# Shaping a minibinder against a lytic transglycosylase

A tryptophan on one of the target's helices offers its broad indole ring to the binder, with histidines close by and a patch of aromatic and aliphatic side chains elsewhere in the site. The target is a lytic transglycosylase domain-containing protein from Acidithiobacillaceae, possibly just one domain of it. Every structure and binding outcome here is predicted by computation rather than measured.

Target sequence: MIPLPVCETAAAIYYHEPVIILRAIAKVEGGWRGARVQDANGTADHGLMQINSVWRPVLHREGWRMHSVQWHDCASTFVGAWILRQELNQAHNFWLGVAWYQSRNPVYGVPFAHKVYRAAQEITDGSKR

Starting minibinder, 86 residues: MSDKKKLRVAVGPEGIFLVVKGKPYVFKKDGKLYLISHDNPFEDEEENLTDEELEKKYGMSRDELFEKYEKAVLKELKKDLEEVLK

Predicted starting complex, target first:
């Protein structure tokens, strides 16, 4: 298995994203290897990056399997980074794109972006000590 | 047919990506190869099996199955890598 920090760095490089933001998203999502968390609308969130099952058809078309996303942290990280890249490209504003990772509805997306920002600061402060 | 989306090499500042059909497949850094994707050895119907159900069915743990699958994938990629390089 690829070490998670190496995978995070690789995903950040490949999708042109700050590695600290990928780490922050994972922290805020609170996912874990093997996670499957049922949502109210009949979908579920999978794995380290909490990838929602609505992405399954798109991911299959792109060559990813949801089982890998759920059980392989590197696959979860790369798919999460890919999703973030899609949202960043469409939002045309970095923090709006981060918000859209969680939801296009600002009631949910804006608080998520704030949590990601705070988590990124905490991770940065901890690593510089 | 003749237009096979073959393994491509993408060079980044921290390492080299091997890319298949637009998807990053392997990351090479400091002489090590890391499999990024497609380490799923299971059928679609098996995606929700518990660790206990998996071990009963396959006679080994989930981690052992993933390791075996990763080894097989990297063996095939070694052939493709040799083709790309020479």
């Amino acid at each position: 298995m690829i070490p998670l920090p190496v995978c995070e760095t690789a995903a950040a490089i490949y999708y042109h994203e700050p590695v600290i933001i990928l780490r922050a998203i994972a922290k805020v999502e609170g996912g874990w290897r093997g996670a499957r968390v049922q949502d109210a609308n009949g979908t579920a969130d999978h794995g380290l990056m909490q990838i929602n099952s609505v992405w399954r058809p798109v991911l299959h078309r792109e060559g990813w399997r949801m089982h890998s996303v759920q059980w392989h942290d590197c696959a979860s990280t790369f798919v999460g980074a890919w999703i973030l890249r899609q949202e960043l490209n469409q939002a045309h504003n970095f923090w709006l794109g981060v918000a859209w990772y969680q939801s296009r509805n600002p009631v949910y997306g804006v608080p998520f972006a704030h949590k990601v920002y705070r988590a990124a600061q905490e991770i940065t402060d901890g690593s510089k000590r | 047919m003749s237009d096979k989306k073959k393994l491509r090499v993408a060079v980044g500042p921290e390492g080299i990506f091997l890319v298949v059909k637009g998807k990053p497949y392997v990351f090479k850094k400091d002489g090590k190869l890391y499999l990024i994707s497609h380490d799923n050895p299971f059928e679609d119907e098996e995606e929700n099996l518990t660790d206990e159900e998996l071990e009963k069915k396959y006679g080994m743990s989930r981690d052992e199955l993933f390791e075996k699958y990763e080894k097989a994938v990297l063996k095939e990629l070694k052939k493709d890598l040799e083709e790309v390089l020479k």

At the start, the binder's F17, P24 and F27 lie across a hydrophobic patch formed by the target's V6, A10, I13, Y14 and F78. A long binder loop runs past the target's G63 and H67, and the binder's second helix sets R62 and F66 against that tryptophan, W71. Each round makes a change to the baseline, the best design so far.

Round 1. N48E is predicted to be damaging, so the baseline stands. The binder's loop asparagine only grazes the target's R36. Glutamate might seem a natural partner for arginine, but the variant cannot be placed reliably on the target, and such a faint original contact does not explain why.

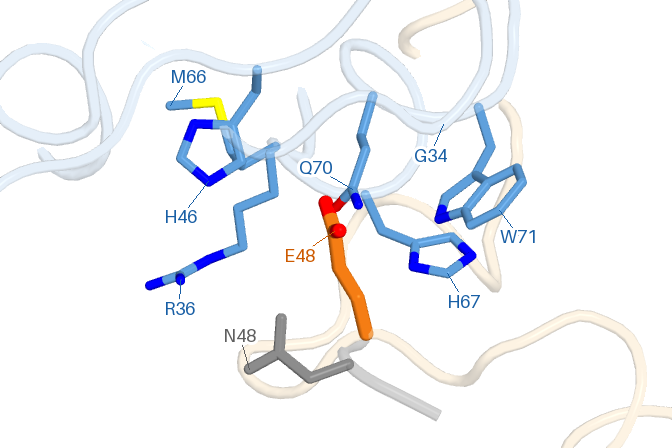
N48E overlaid on the baseline pose, with the old side chain gray, the new one orange and target residues, including R36, H46 and H67, blue. These views use one predicted model apiece and draw its polar contacts as dashes; only those that persist from model to model count as bonds in the text.

Round 2. H38T is also predicted to be damaging and is dropped. This loop histidine rests on the target's G63 and hydrogen-bonds to its backbone, whereas with threonine the binding pose is uncertain. A short, branched side chain may fit this spot poorly.

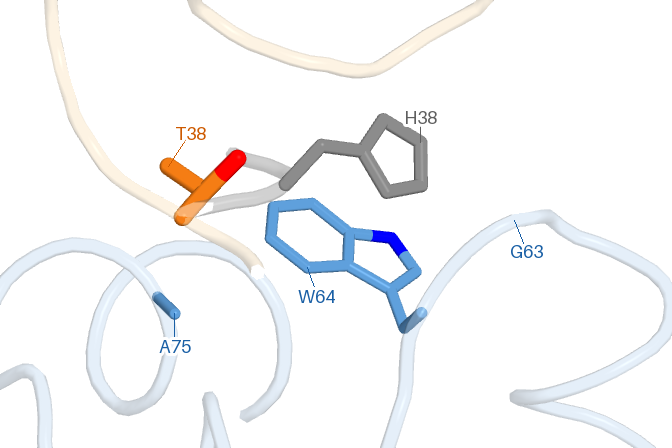
H38T beside the target's G63, W64 and A75.

Round 3. V11K is predicted to be advantageous and becomes the baseline. Neither valine nor lysine at this first-strand position keeps a contact with the target, although the binder's F66 gains one with the target's H67. Any benefit is probably indirect.

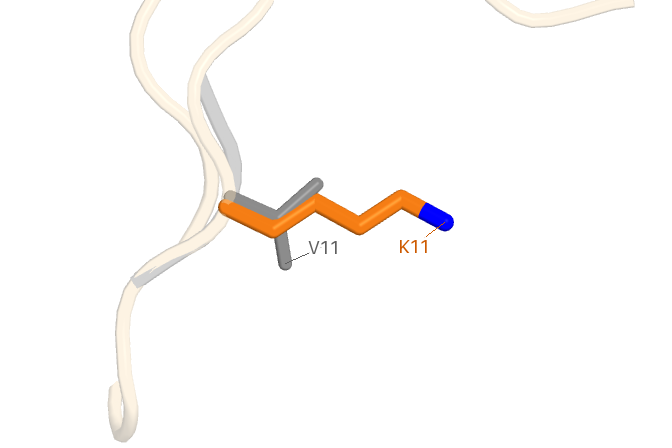
V11K, with no target residue near enough to draw.

Round 4. E14K comes out as damaging in the prediction, and glutamate stays. In the baseline, this loop residue leans on the target's I13; with lysine, no dependable complex emerges. Reversing the charge may be responsible, though the glutamate has no salt bridge with the target to lose.

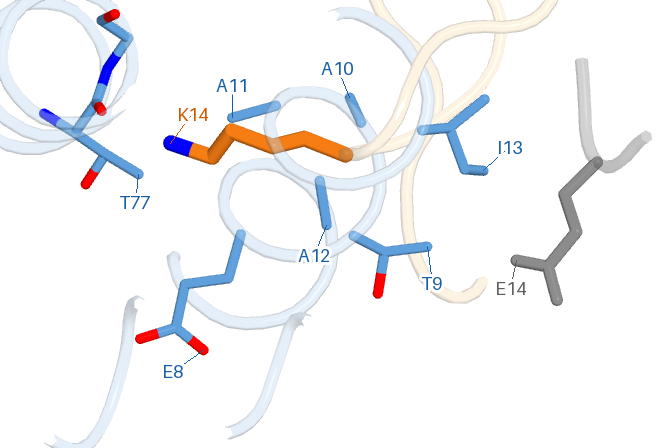
E14K overlaid on the baseline pose, near the target's T9, A10 and I13.

Round 5. E70A is predicted to be severely damaging and is discarded. From the binder's second helix, the glutamate hydrogen-bonds to the target's H72. Alanine has neither the reach nor the polar atoms for that bond, which may be why the variant has no well-defined pose.

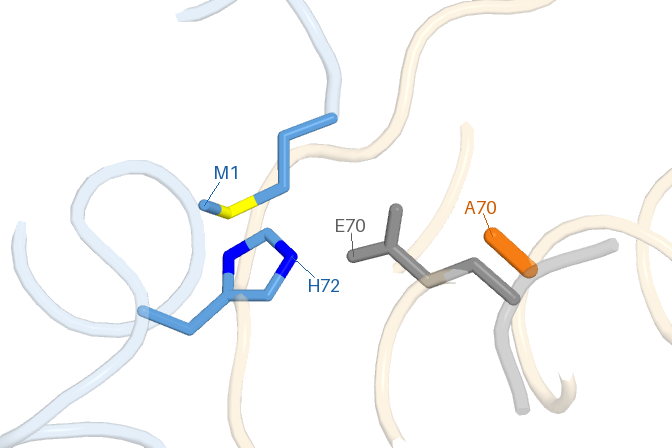
E70A overlaid on the baseline pose, with the target's M1 and H72.

Round 6. For E46A the predicted effect is damaging, leaving the baseline as it is. This loop glutamate merely brushes the target's H67, yet alanine leaves the binder's placement in doubt. The contact alone is too slight to account for that.

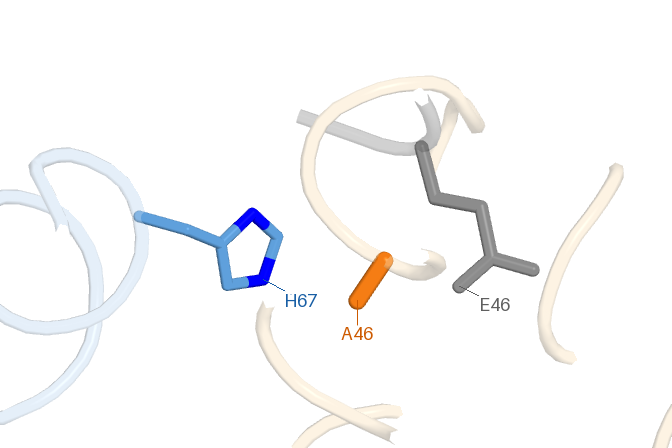
E46A overlaid on the baseline pose, next to the target's H67.

Round 7. R62I is predicted to be damaging and is not kept. The second-helix arginine hydrogen-bonds to the target's H67 while lying against W71. Isoleucine is hydrophobic, but it is shorter and cannot supply that bond, a plausible reason why the complex becomes uncertain.

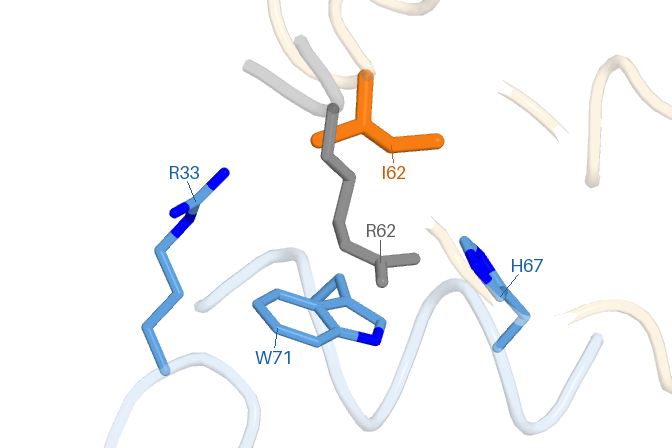
R62I among the target's R33, H67 and W71.

Round 8. H38M is predicted to be advantageous and joins V11K in the baseline. By now the binder's histidine only skims the target's R65 and S68, and methionine likewise just reaches S68. Its flexible, unbranched chain may settle more easily than histidine or threonine, but these light contacts offer little explanation.

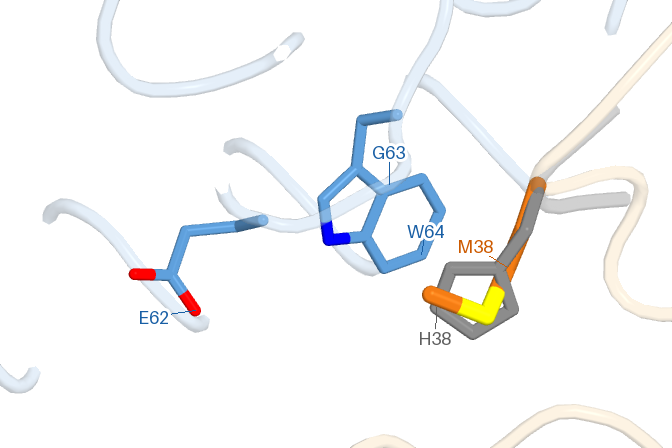
H38M beside the target's E62, G63 and W64.

Round 9. N40G is predicted to be tolerated, with essentially no net effect, so the baseline keeps asparagine. Glycine gives up this loop position's contact with the target's H67, while the binder's neighboring D39 picks up contact with R65 and a hydrogen bond to S68 on the target. The loss and gains may cancel.

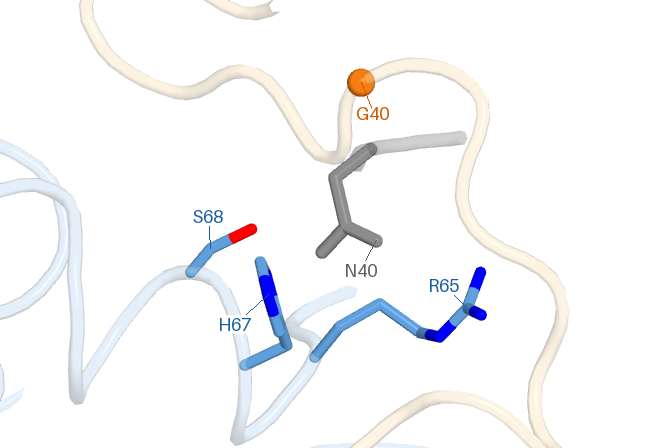
N40G with the target's R65, H67 and S68.

Round 10. R62K is severely damaging by prediction, and arginine remains. Lysine preserves the charge, but the pose that held this position against the target's H67 and W71 is no longer reliable. Together with isoleucine, this suggests a need for arginine's long reach and flat guanidinium group, which can hydrogen-bond while lying against a ring.

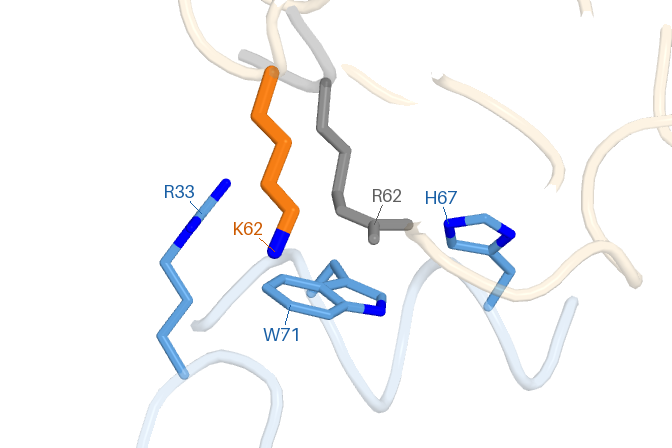
R62K overlaid on the baseline pose, with the target's R33, H67 and W71.

Round 11. F42W is predicted to be damaging and is set aside. This loop phenylalanine touches the target's H67 in the starting design but has no consistent partner in the current baseline. The tryptophan variant cannot be docked with confidence; perhaps the larger ring disturbs the loop.

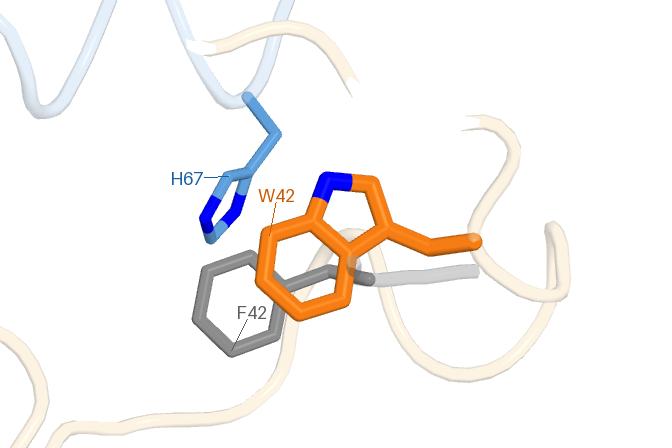
F42W next to the target's H67.

Round 12. With E43A, the prediction is again damaging, so the change is dropped. The loop glutamate makes glancing contact with the target's R65, and alanine makes none that lasts. Removing a negative charge near that arginine could cost some electrostatic attraction.

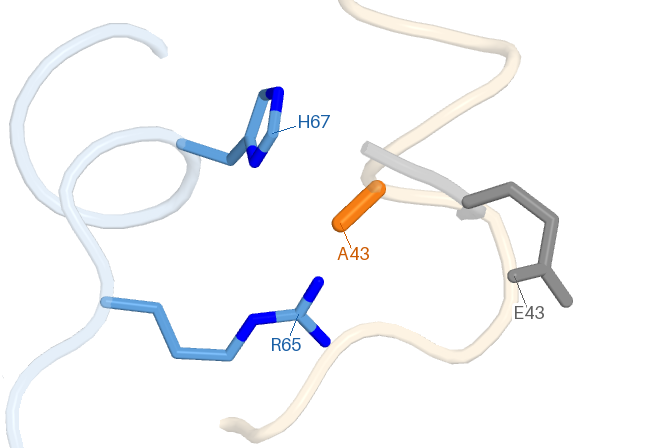
E43A near the target's R65 and H67, with the baseline binder overlaid on the new pose.

Round 13. F17L is predicted to be damaging, and phenylalanine stays. From the second strand, its ring spans the target's A10, I13, Y14 and F78, of which leucine retains only Y14 and F78. New contacts from the binder's A10 to the target's Y14, and the binder's K29 to the target's V6, do not make up the difference. This patch seems to prefer a broad aromatic side chain.

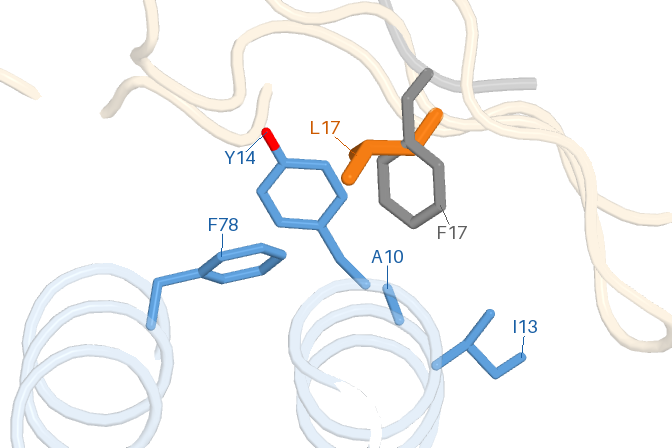
F17L against the target's A10, I13, Y14 and F78.

Round 14. M38L registers as damaging in the prediction and is not carried forward. Methionine's light touch on the target's S68 gives way to leucine resting against H72, so a firmer contact need not mean a better design. As with threonine, branching may suit this loop position poorly.

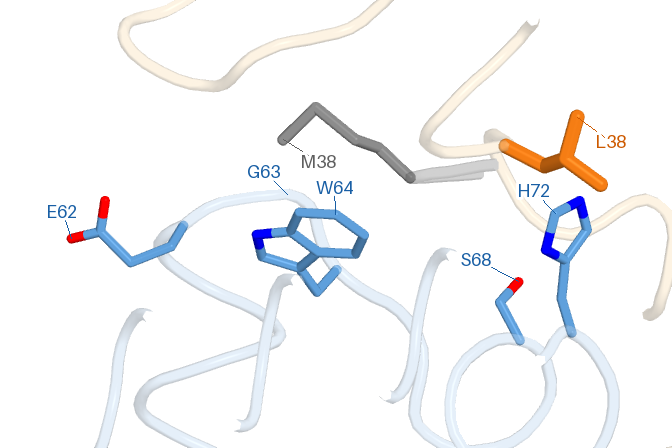
M38L with the target's G63, W64, S68 and H72.

Round 15. S37P is predicted to be strongly advantageous and enters the baseline. Serine only grazes the target's S68 and A75, whereas proline nestles against H72, C74 and A75. The binder's M38 now meets the target's G63, and its G22 backbone hydrogen-bonds to the target's Y14. The gain comes even though the binder's V19 leaves Y14 and its R62 sits near the target's similarly charged R33. Proline probably adds nonpolar packing while stiffening the loop in a useful shape.

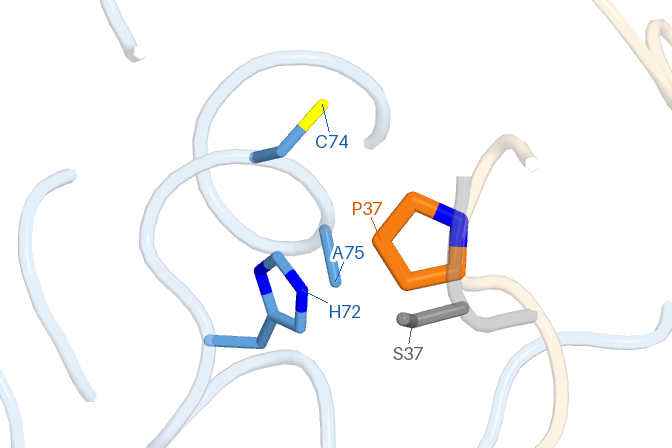
S37P beside the target's H72, C74 and A75.

Round 16. K28G is predicted to be damaging, so lysine is retained. Neither residue at this third-strand position holds a target contact, but the interface shifts. The binder's F17 trades the target's I13 for F78, its G22 loses the bond to Y14, and its K23 stops packing against the target's E62. Meanwhile, the binder's P13 and E14 gain the target's T9 and V6, respectively. Glycine may loosen the sheet that positions these residues.

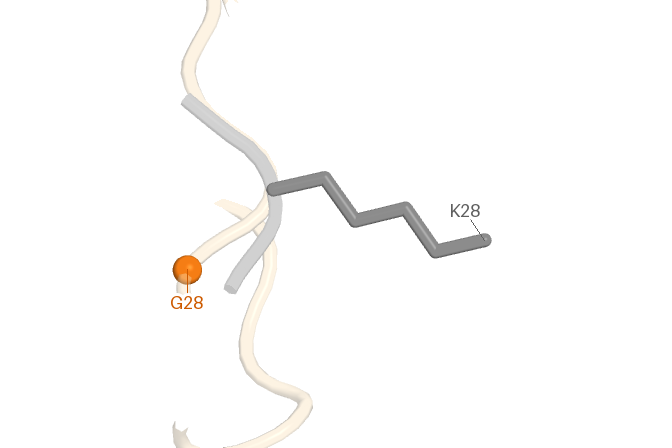
K28G with the baseline binder overlaid on the new pose and no target residue near enough to draw.

The best design overall is V11K+S37P+H38M, predicted to be a large improvement on the start, with a confidently modelled interface.

Final sequence: MSDKKKLRVAKGPEGIFLVVKGKPYVFKKDGKLYLIPMDNPFEDEEENLTDEELEKKYGMSRDELFEKYEKAVLKELKKDLEEVLK

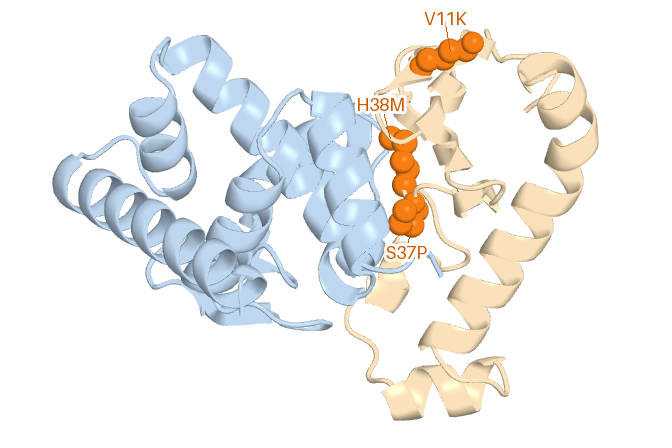
The final complex, with the target pale blue, the binder pale orange and the side chains changed by V11K+S37P+H38M as orange spheres.

The predictions favor a binder that covers the target's hydrophobic patch with rings: F17 over A10, I13 and Y14, supported by the binder's P24, F27 and Y34, though only F17 among these is tested. Around the target's W71, they favor arginine at binder position 62 to bond with H67, and glutamate at 70 to bond with H72. In the binder's long loop, they favor proline at 37 and flexible methionine at 38, which in the final model lies against the target's G63 and W64 and pairs backbone to backbone with R65. The binder's acidic side chains complete the interface, with D39 and D44 bridging to the target's R65, E47 to R56 and D63 to R33. Away from the contact surface, lysine is preferred to valine at binder position 11.

The binder changes the predictions disfavor most are alanine at 70 and lysine at 62. They also argue against isoleucine at 62, leucine at 17, threonine or leucine at 38, stripping the acids at 43 or 46, lysine at 14, tryptophan at 42, glutamate at 48 and glycine in the strand at 28.